The target is the PH domain of human Rho guanine nucleotide exchange factor 39: WFLRQGWLLVVPPHGEPRPRMFFLFTDVLLMAKPRPPLHLLRSGTFACKALYPMAQCHLSRVFGHSGGPCGGLLSLSFPHEKLLLMSTDQEELSRWYHSLTWAIS

The starting design is a 74-residue minibinder: MKFEVDVNELDIFVGVMPDDSDERVAVFQFDKKTGVVTQHRLQEDEKGKPLVKLTKEDKLEALRLIREAWEALQ

Modelled complex:
Amino acid sequence: WFLRQGWLLVVPPHGEPRPRMFFLFTDVLLMAKPRPPLHLLRSGTFACKALYPMAQCHLSRVFGHSGGPCGGLLSLSFPHEKLLLMSTDQEELSRWYHSLTWAIS
Amino acid sequence: MKFEVDVNELDIFVGVMPDDSDERVAVFQFDKKTGVVTQHRLQEDEKGKPLVKLTKEDKLEALRLIREAWEALQ
């Protein structure tokens, strides 16, 4: 069951945050990147970069209490990978937190 | 520099902000399972460089805060 999609910034272990498209379903979180257009008519598609099982996700809100322009981050831990997510829109990050919490429950 | 500590079940985080801003320029993440510390950059200027450079003293302070938080949990 589809819950939410949108852009979030992924904070990598090295380098600066990068935008990725996320699709949240009740059972999985899909991370995607836009396909290069290569001057084809179907430039609006996405390539799947990763799938994350929501049943195995540990979600935490990091620094969410302090407020400010950046607000907090979301830490998602899976058996073999961790995601650290942020957004320039604090209300959007809060909506993602609640949707992810709902999917985990 | 200002420092903010946040701890959860899996990690210790230290956020670093300039004295005149609440916008984080870096986050240090200590993984409680592996003991590995990762320094994340959160900003760059329009030329692709870090907006604010951390000094050696800033990094040592972040590591000290991680150690202090970890020892308090033991």

The site is a stretch of the target's β-strands and the loops beside them. It offers nonpolar surface at V62 and F63, and again around L9, V11, L84 and M86, with polar groups such as E16, H58, S60 and K82 alongside. The binder meets it with four strands and their loops.

All structures and binding outcomes here are computed predictions, and none has been measured in the lab. Each mutant is compared with the baseline, the best design up to that point.

We begin with L10K, in a binder loop where the leucine rests against the target's H58. The mutant is predicted to bind far more weakly, with no reliable placement on the target. Lysine probably makes a poorer partner for the histidine ring, and its positive charge may be unwelcome near the target's K82.

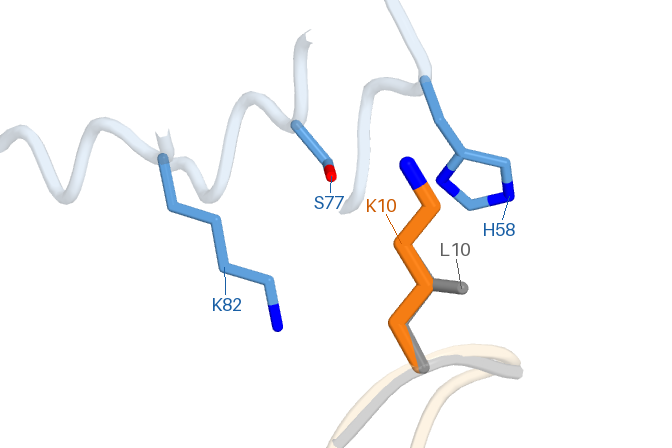
L10K laid onto the baseline's pose, with the old side chain in gray, the new one in orange, and target residues H58, S77 and K82 in blue. In every panel, a dashed line is a polar contact in that particular model; the discussion ignores those that don't recur across predictions.

D6F puts an aromatic ring on the binder's first strand, where the aspartate touches the target's F63 and hydrogen bonds to its backbone. The change is computed to be strongly unfavorable. No dependable complex emerges, so the explanation is an inference: a phenylalanine side chain cannot hydrogen bond, and extra nonpolar surface seems to be no substitute.

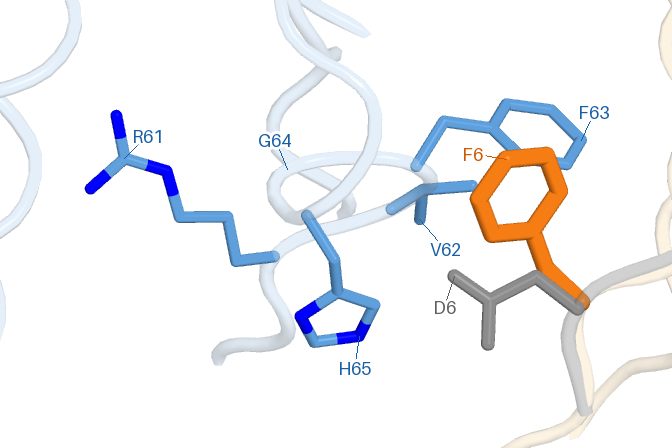
D6F overlaid on the baseline's pose, beside the target's R61 through H65.

In the loop after the binder's fourth strand, L42 leans on the target's V11. Changing it to tyrosine, L42Y, is predicted to weaken binding. The tyrosine leaves V11 and only grazes the target's G15, while the binder's M17 and R24 pick up contact with the target's C70. Leucine's compact shape likely fits against the valine better than a long ring with a polar tip.

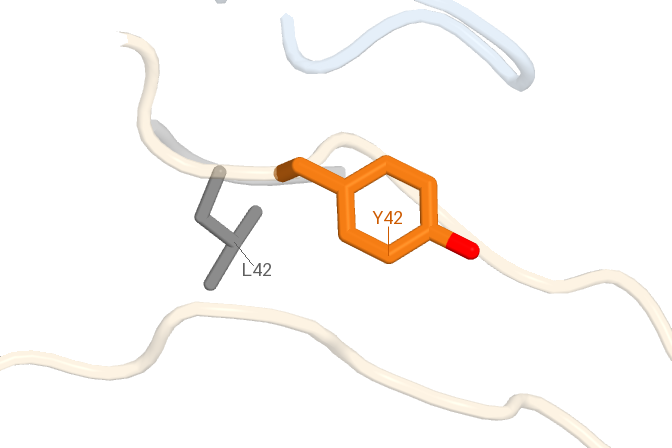
L42Y, with the old binder laid onto the new pose and no target residue near enough to draw.

Q39L replaces a glutamine on the fourth strand that just brushes the target's P13. This mutant is computed to be much less favorable, and its position on the target becomes uncertain. So faint an original contact does not explain so large a loss.

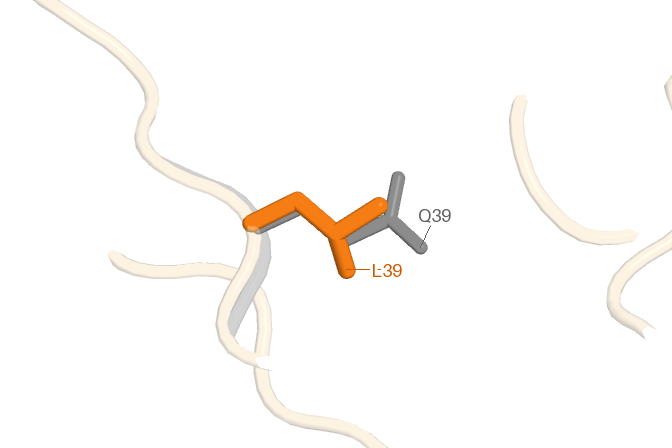
Q39L placed on the baseline's pose, with no target residue in drawing range.

On the binder's second strand, F13 lies against the target's V62 and F63, and F13R exchanges its ring for a charged chain. Predicted binding falls sharply, leaving no convincing bound arrangement. The likely cost is twofold: the nonpolar patch loses its cover, and arginine would have to shed water to take the ring's place.

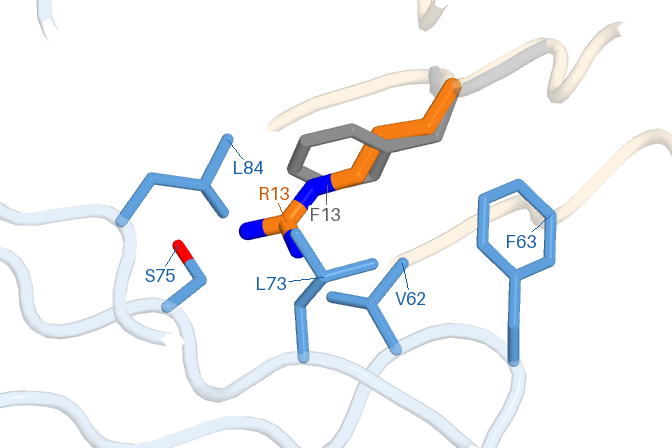
F13R on the baseline's pose, among target residues V62, F63, L73, S75 and L84.

D31S alters the third strand, where the aspartate forms a salt bridge with the target's K82. The result is computed to be highly unfavorable, and the binder no longer settles into a trustworthy position. Serine is short and neutral, so it cannot keep the ion pair. The binder's D11 also pairs with K82 in the baseline, but apparently is not enough alone.

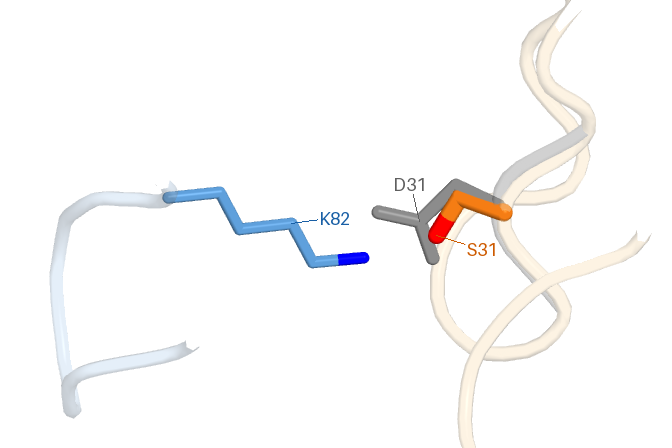
D31S superimposed on the baseline's pose, next to the target's K82.

Q39D tries an acid in place of the binder glutamine that skims the target's P13. It is predicted to bind much more weakly, without a well-defined complex. Again the contacts offer no explanation. Since both a nonpolar and a charged replacement fare badly, glutamine may help hold the shape of this strand, whose T38 and H40 both meet the target.

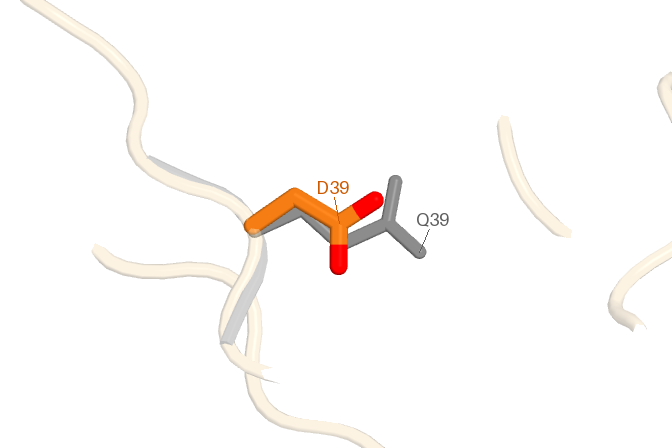
Q39D set onto the baseline's pose, with no target residue close enough to show.

G15A adds a methyl group to the binder's second strand, where glycine hardly reaches the target's F63. The mutant is predicted to bind more tightly and becomes the baseline. Alanine makes real contact with F63, plausibly filling a small gap, and it may also steady the strand. Farther away, the binder's L42 gains the target's M86, its E44 shifts from the target's E16 to P17, and its D45 comes near the like charge of E16. The benefit therefore need not be purely local.

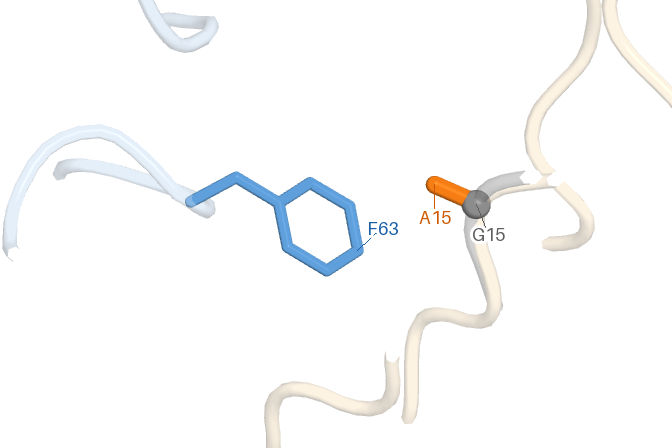
G15A and the target's F63.

D6V puts a small, branched side chain in place of the binder aspartate that contacts the target's F63 and bonds to its backbone. This is computed to be very unfavorable. Valine touches both V62 and F63 on the target, but the hydrogen bond is gone, and the binder's L42 and E44 lose the target's M86 and P17, respectively. Valine is much smaller than phenylalanine, which suggests the missing polar group matters more than bulk.

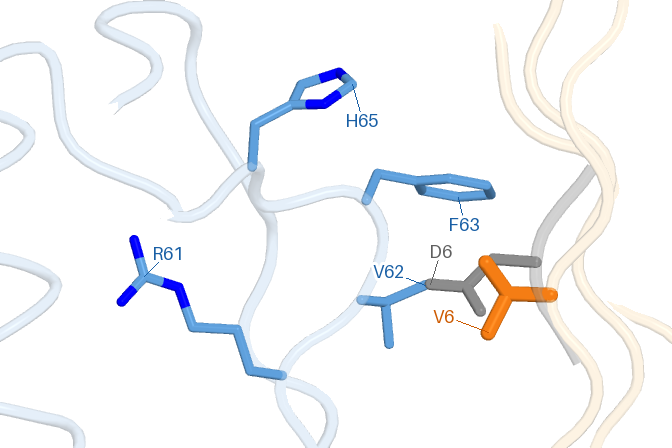
D6V with target residues R61, V62, F63 and H65.

The binder's loop residue E44 now lies against the target's L9 and P17, and E44N makes it shorter and neutral. Predicted binding is about the same, so the baseline stands. Asparagine contacts the target's E16 instead, and the binder's N8 settles against the target's S60. Removing a negative charge near E16 may roughly offset the lost nonpolar contact.

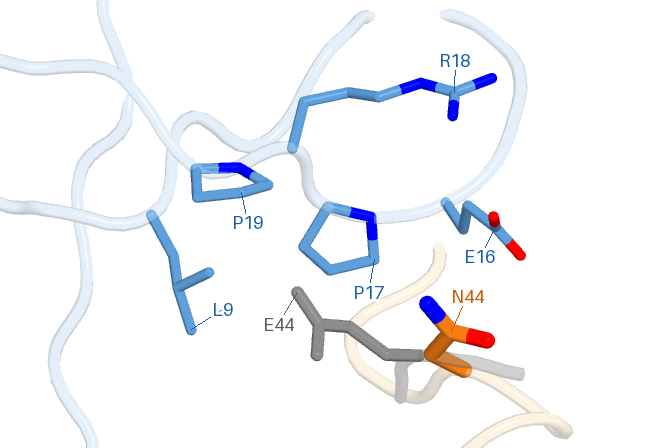
E44N with the target's L9, E16, P17, R18 and P19.

Next door, D45E lengthens a binder acid that makes a backbone hydrogen bond with the target's E16 while sitting close to its negative charge. The change is computed to be favorable and joins G15A in the baseline. Both the hydrogen bond and the nearby like charge remain, and the binder's D6 gains contact with the target's V62. A longer chain might give the two acids more freedom to avoid each other, though the local contacts show no clear cause.

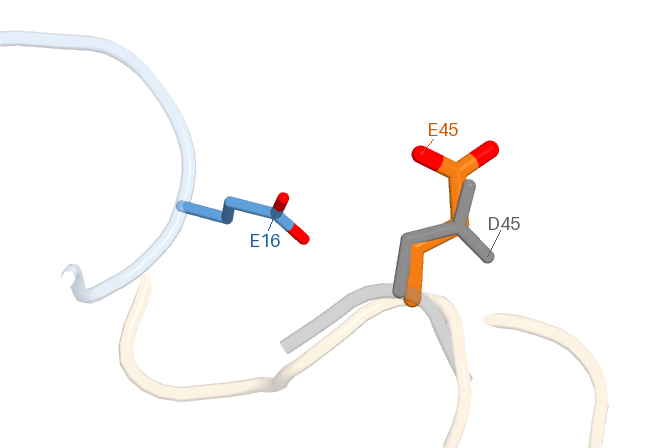
D45E beside the target's E16.

G35K places a lysine on the binder's fourth strand, at a glycine with no lasting contact with the target. The computed effect is essentially neutral, and the change is not kept. Lysine finds no steady partner either, so it probably stays out in the solvent.

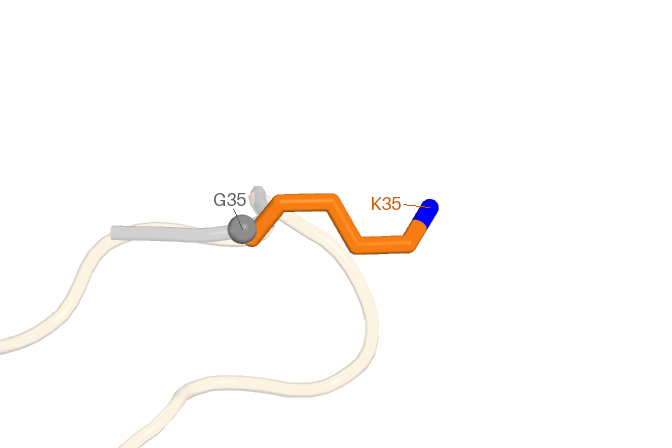
G35K, with no target residue near enough to appear.

A15I enlarges the binder alanine that sits against the target's F63. This mutant is predicted to bind far more weakly. Isoleucine reaches both V62 and F63 on the target, but the binder's V27 loses F63, and both it and the binder's L42 now touch the target's L73. The larger side chain seems to force a rearrangement, a reminder that new contacts can come with a poorer overall fit.

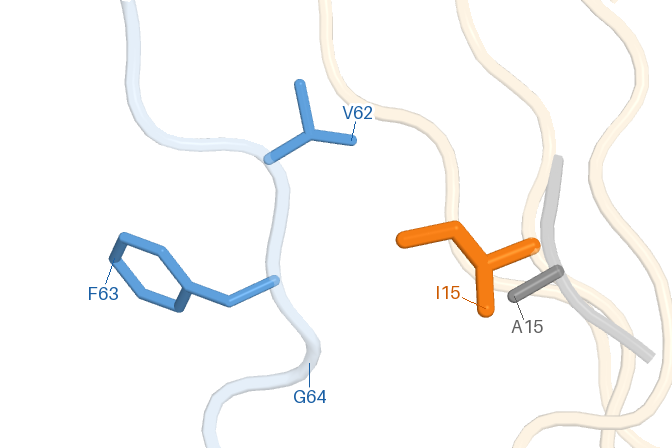
A15I with target residues V62, F63 and G64.

With D6Y, a ring bearing a hydroxyl replaces the binder aspartate, which now touches the target's V62 and F63 and still bonds to the F63 backbone. The outcome is computed to be strongly unfavorable, with no credible docking. Tyrosine can form hydrogen bonds, but its hydroxyl probably lies too far out to stand in for aspartate's short carboxylate.

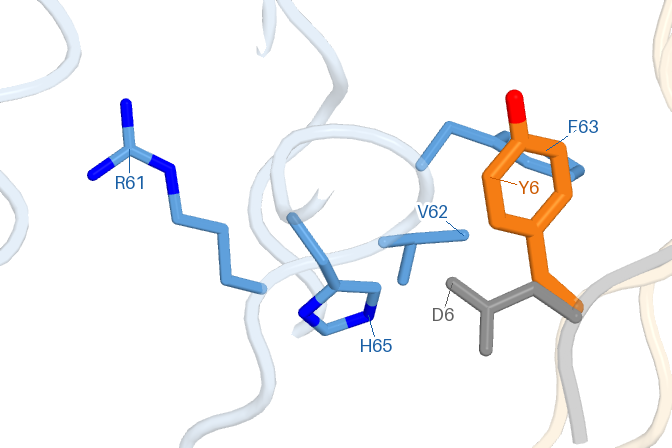
D6Y laid over the baseline's pose, near the target's R61, V62, F63 and H65.

A15G removes the binder methyl that contacts the target's F63, restoring glycine with D45E now present. Predicted binding hardly changes, and alanine stays in the baseline. Glycine once more makes only glancing contact with F63. Given the earlier gain from G15A, the methyl's value looks either modest or dependent on the rest of the sequence. The firmer lesson is that this position suits a small residue.

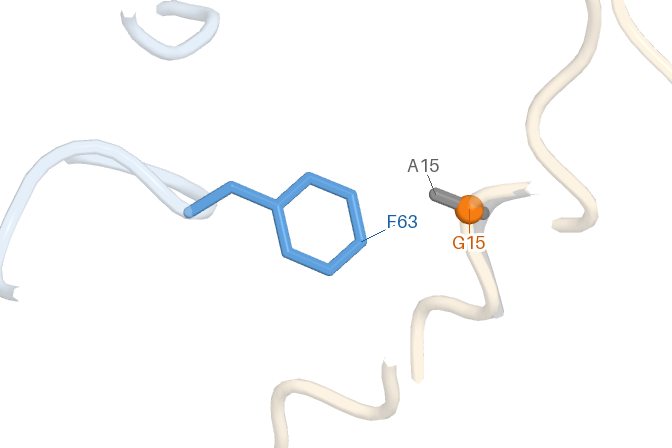
A15G next to the target's F63.

E44M brings a flexible, nonpolar side chain to the binder loop, where the glutamate in the current baseline touches the target's P17. The mutant is predicted to bind more tightly, and the change is carried forward. Methionine keeps P17 and also reaches the target's L9. Like asparagine, it removes a negative charge from the neighborhood of the target's E16, but it also has the length and character to cover these nonpolar residues, which may account for the difference.

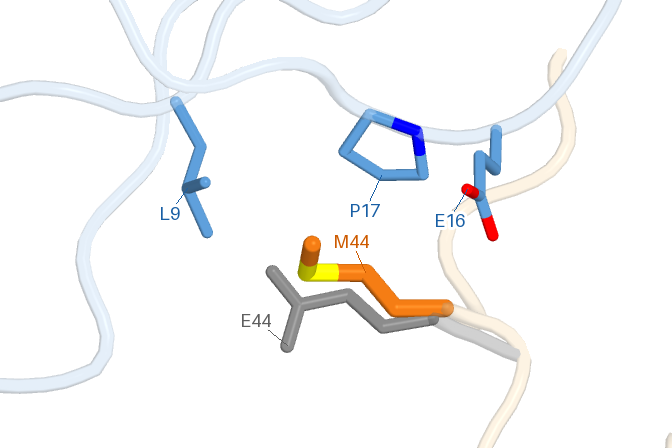
E44M with the target's L9, E16 and P17.

On the binder's fourth strand, H40 nestles against the target's V11 and L84 and hydrogen bonds to the backbone of its P12. Enlarging the ring with H40W is computed to be highly unfavorable. Tryptophan spreads over the target's V11, P12, P13 and L84, but the hydrogen bond disappears and the binder's T38 loses its contact with P13. Histidine appears to supply a well-placed polar atom in a ring small enough to leave its neighbors undisturbed.

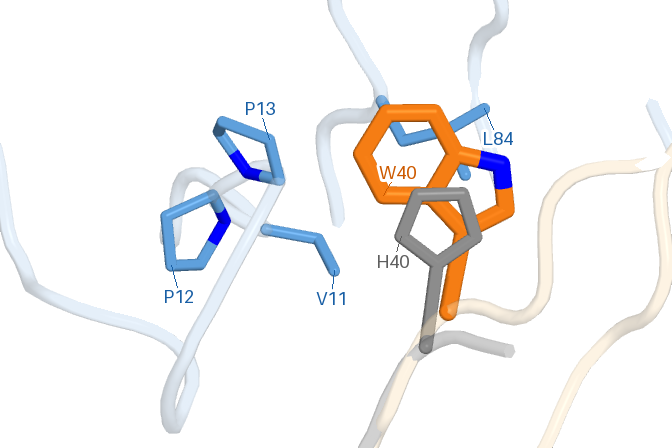
H40W among target residues V11, P12, P13 and L84.

E4G strips the side chain from a glutamate on the binder's first strand that lies along the target's F63. The mutant is predicted to bind about as well as the baseline and is not adopted. Glycine scarcely reaches F63, suggesting that this contact contributes little.

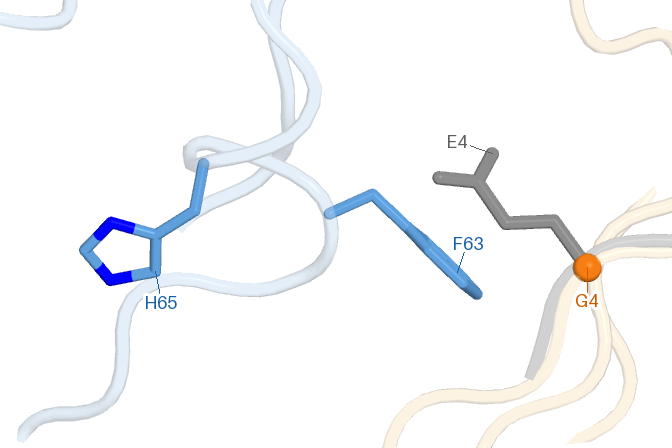
E4G with the target's F63 and H65.

E4S swaps the same glutamate, with its contact to the target's F63, for a short polar residue. Computed binding stays level, and glutamate remains. Serine still touches F63, and together with the glycine result this implies that neither length nor charge matters much here.

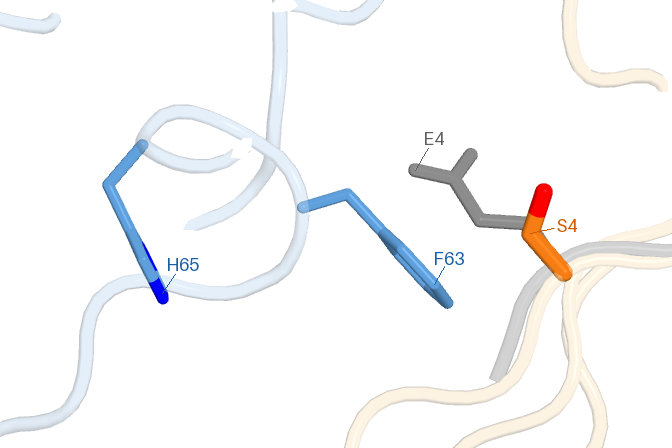
E4S alongside target residues F63 and H65.

The best design overall carries G15A, E44M and D45E. It is predicted to bind far more tightly than the starting design, with a confidently modelled interface.

Its sequence is: MKFEVDVNELDIFVAVMPDDSDERVAVFQFDKKTGVVTQHRLQMEEKGKPLVKLTKEDKLEALRLIREAWEALQ

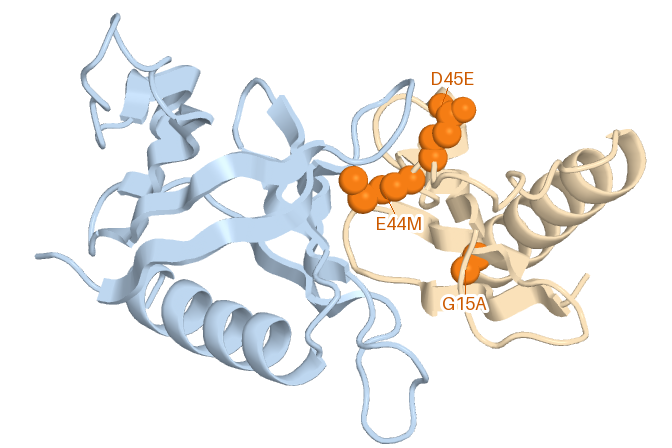
The whole final complex, with the target in pale blue, the binder in pale orange, and the side chains changed by G15A, E44M and D45E as orange spheres.

The predictions favor a binder that fits closely around the target's V62 and F63, with a nonpolar ring at binder position 13, a small residue at 15, and an aspartate at 6 to bond with the target's backbone. Across the target's V11, L84, M86, L9 and P17, they favor histidine at binder position 40, leucine at 42 and a flexible nonpolar chain such as methionine at 44. Around these patches, the preferred design sets its L10 against the target's H58, its D11 and D31 against the target's K82, and its R41 and E45 beside the target's E16. Glutamine is worth keeping at binder position 39, though the reason is unclear, while positions 4 and 35 tolerate the changes tried.

The changes to avoid, by these predictions, are a positive charge at binder position 10 or 13, loss of the acid at 31, and extra bulk at 15 or 42. At 6 and 40, every attempt to trade a hydrogen bond with the target's backbone for more nonpolar surface is computed to cost far more than it gains.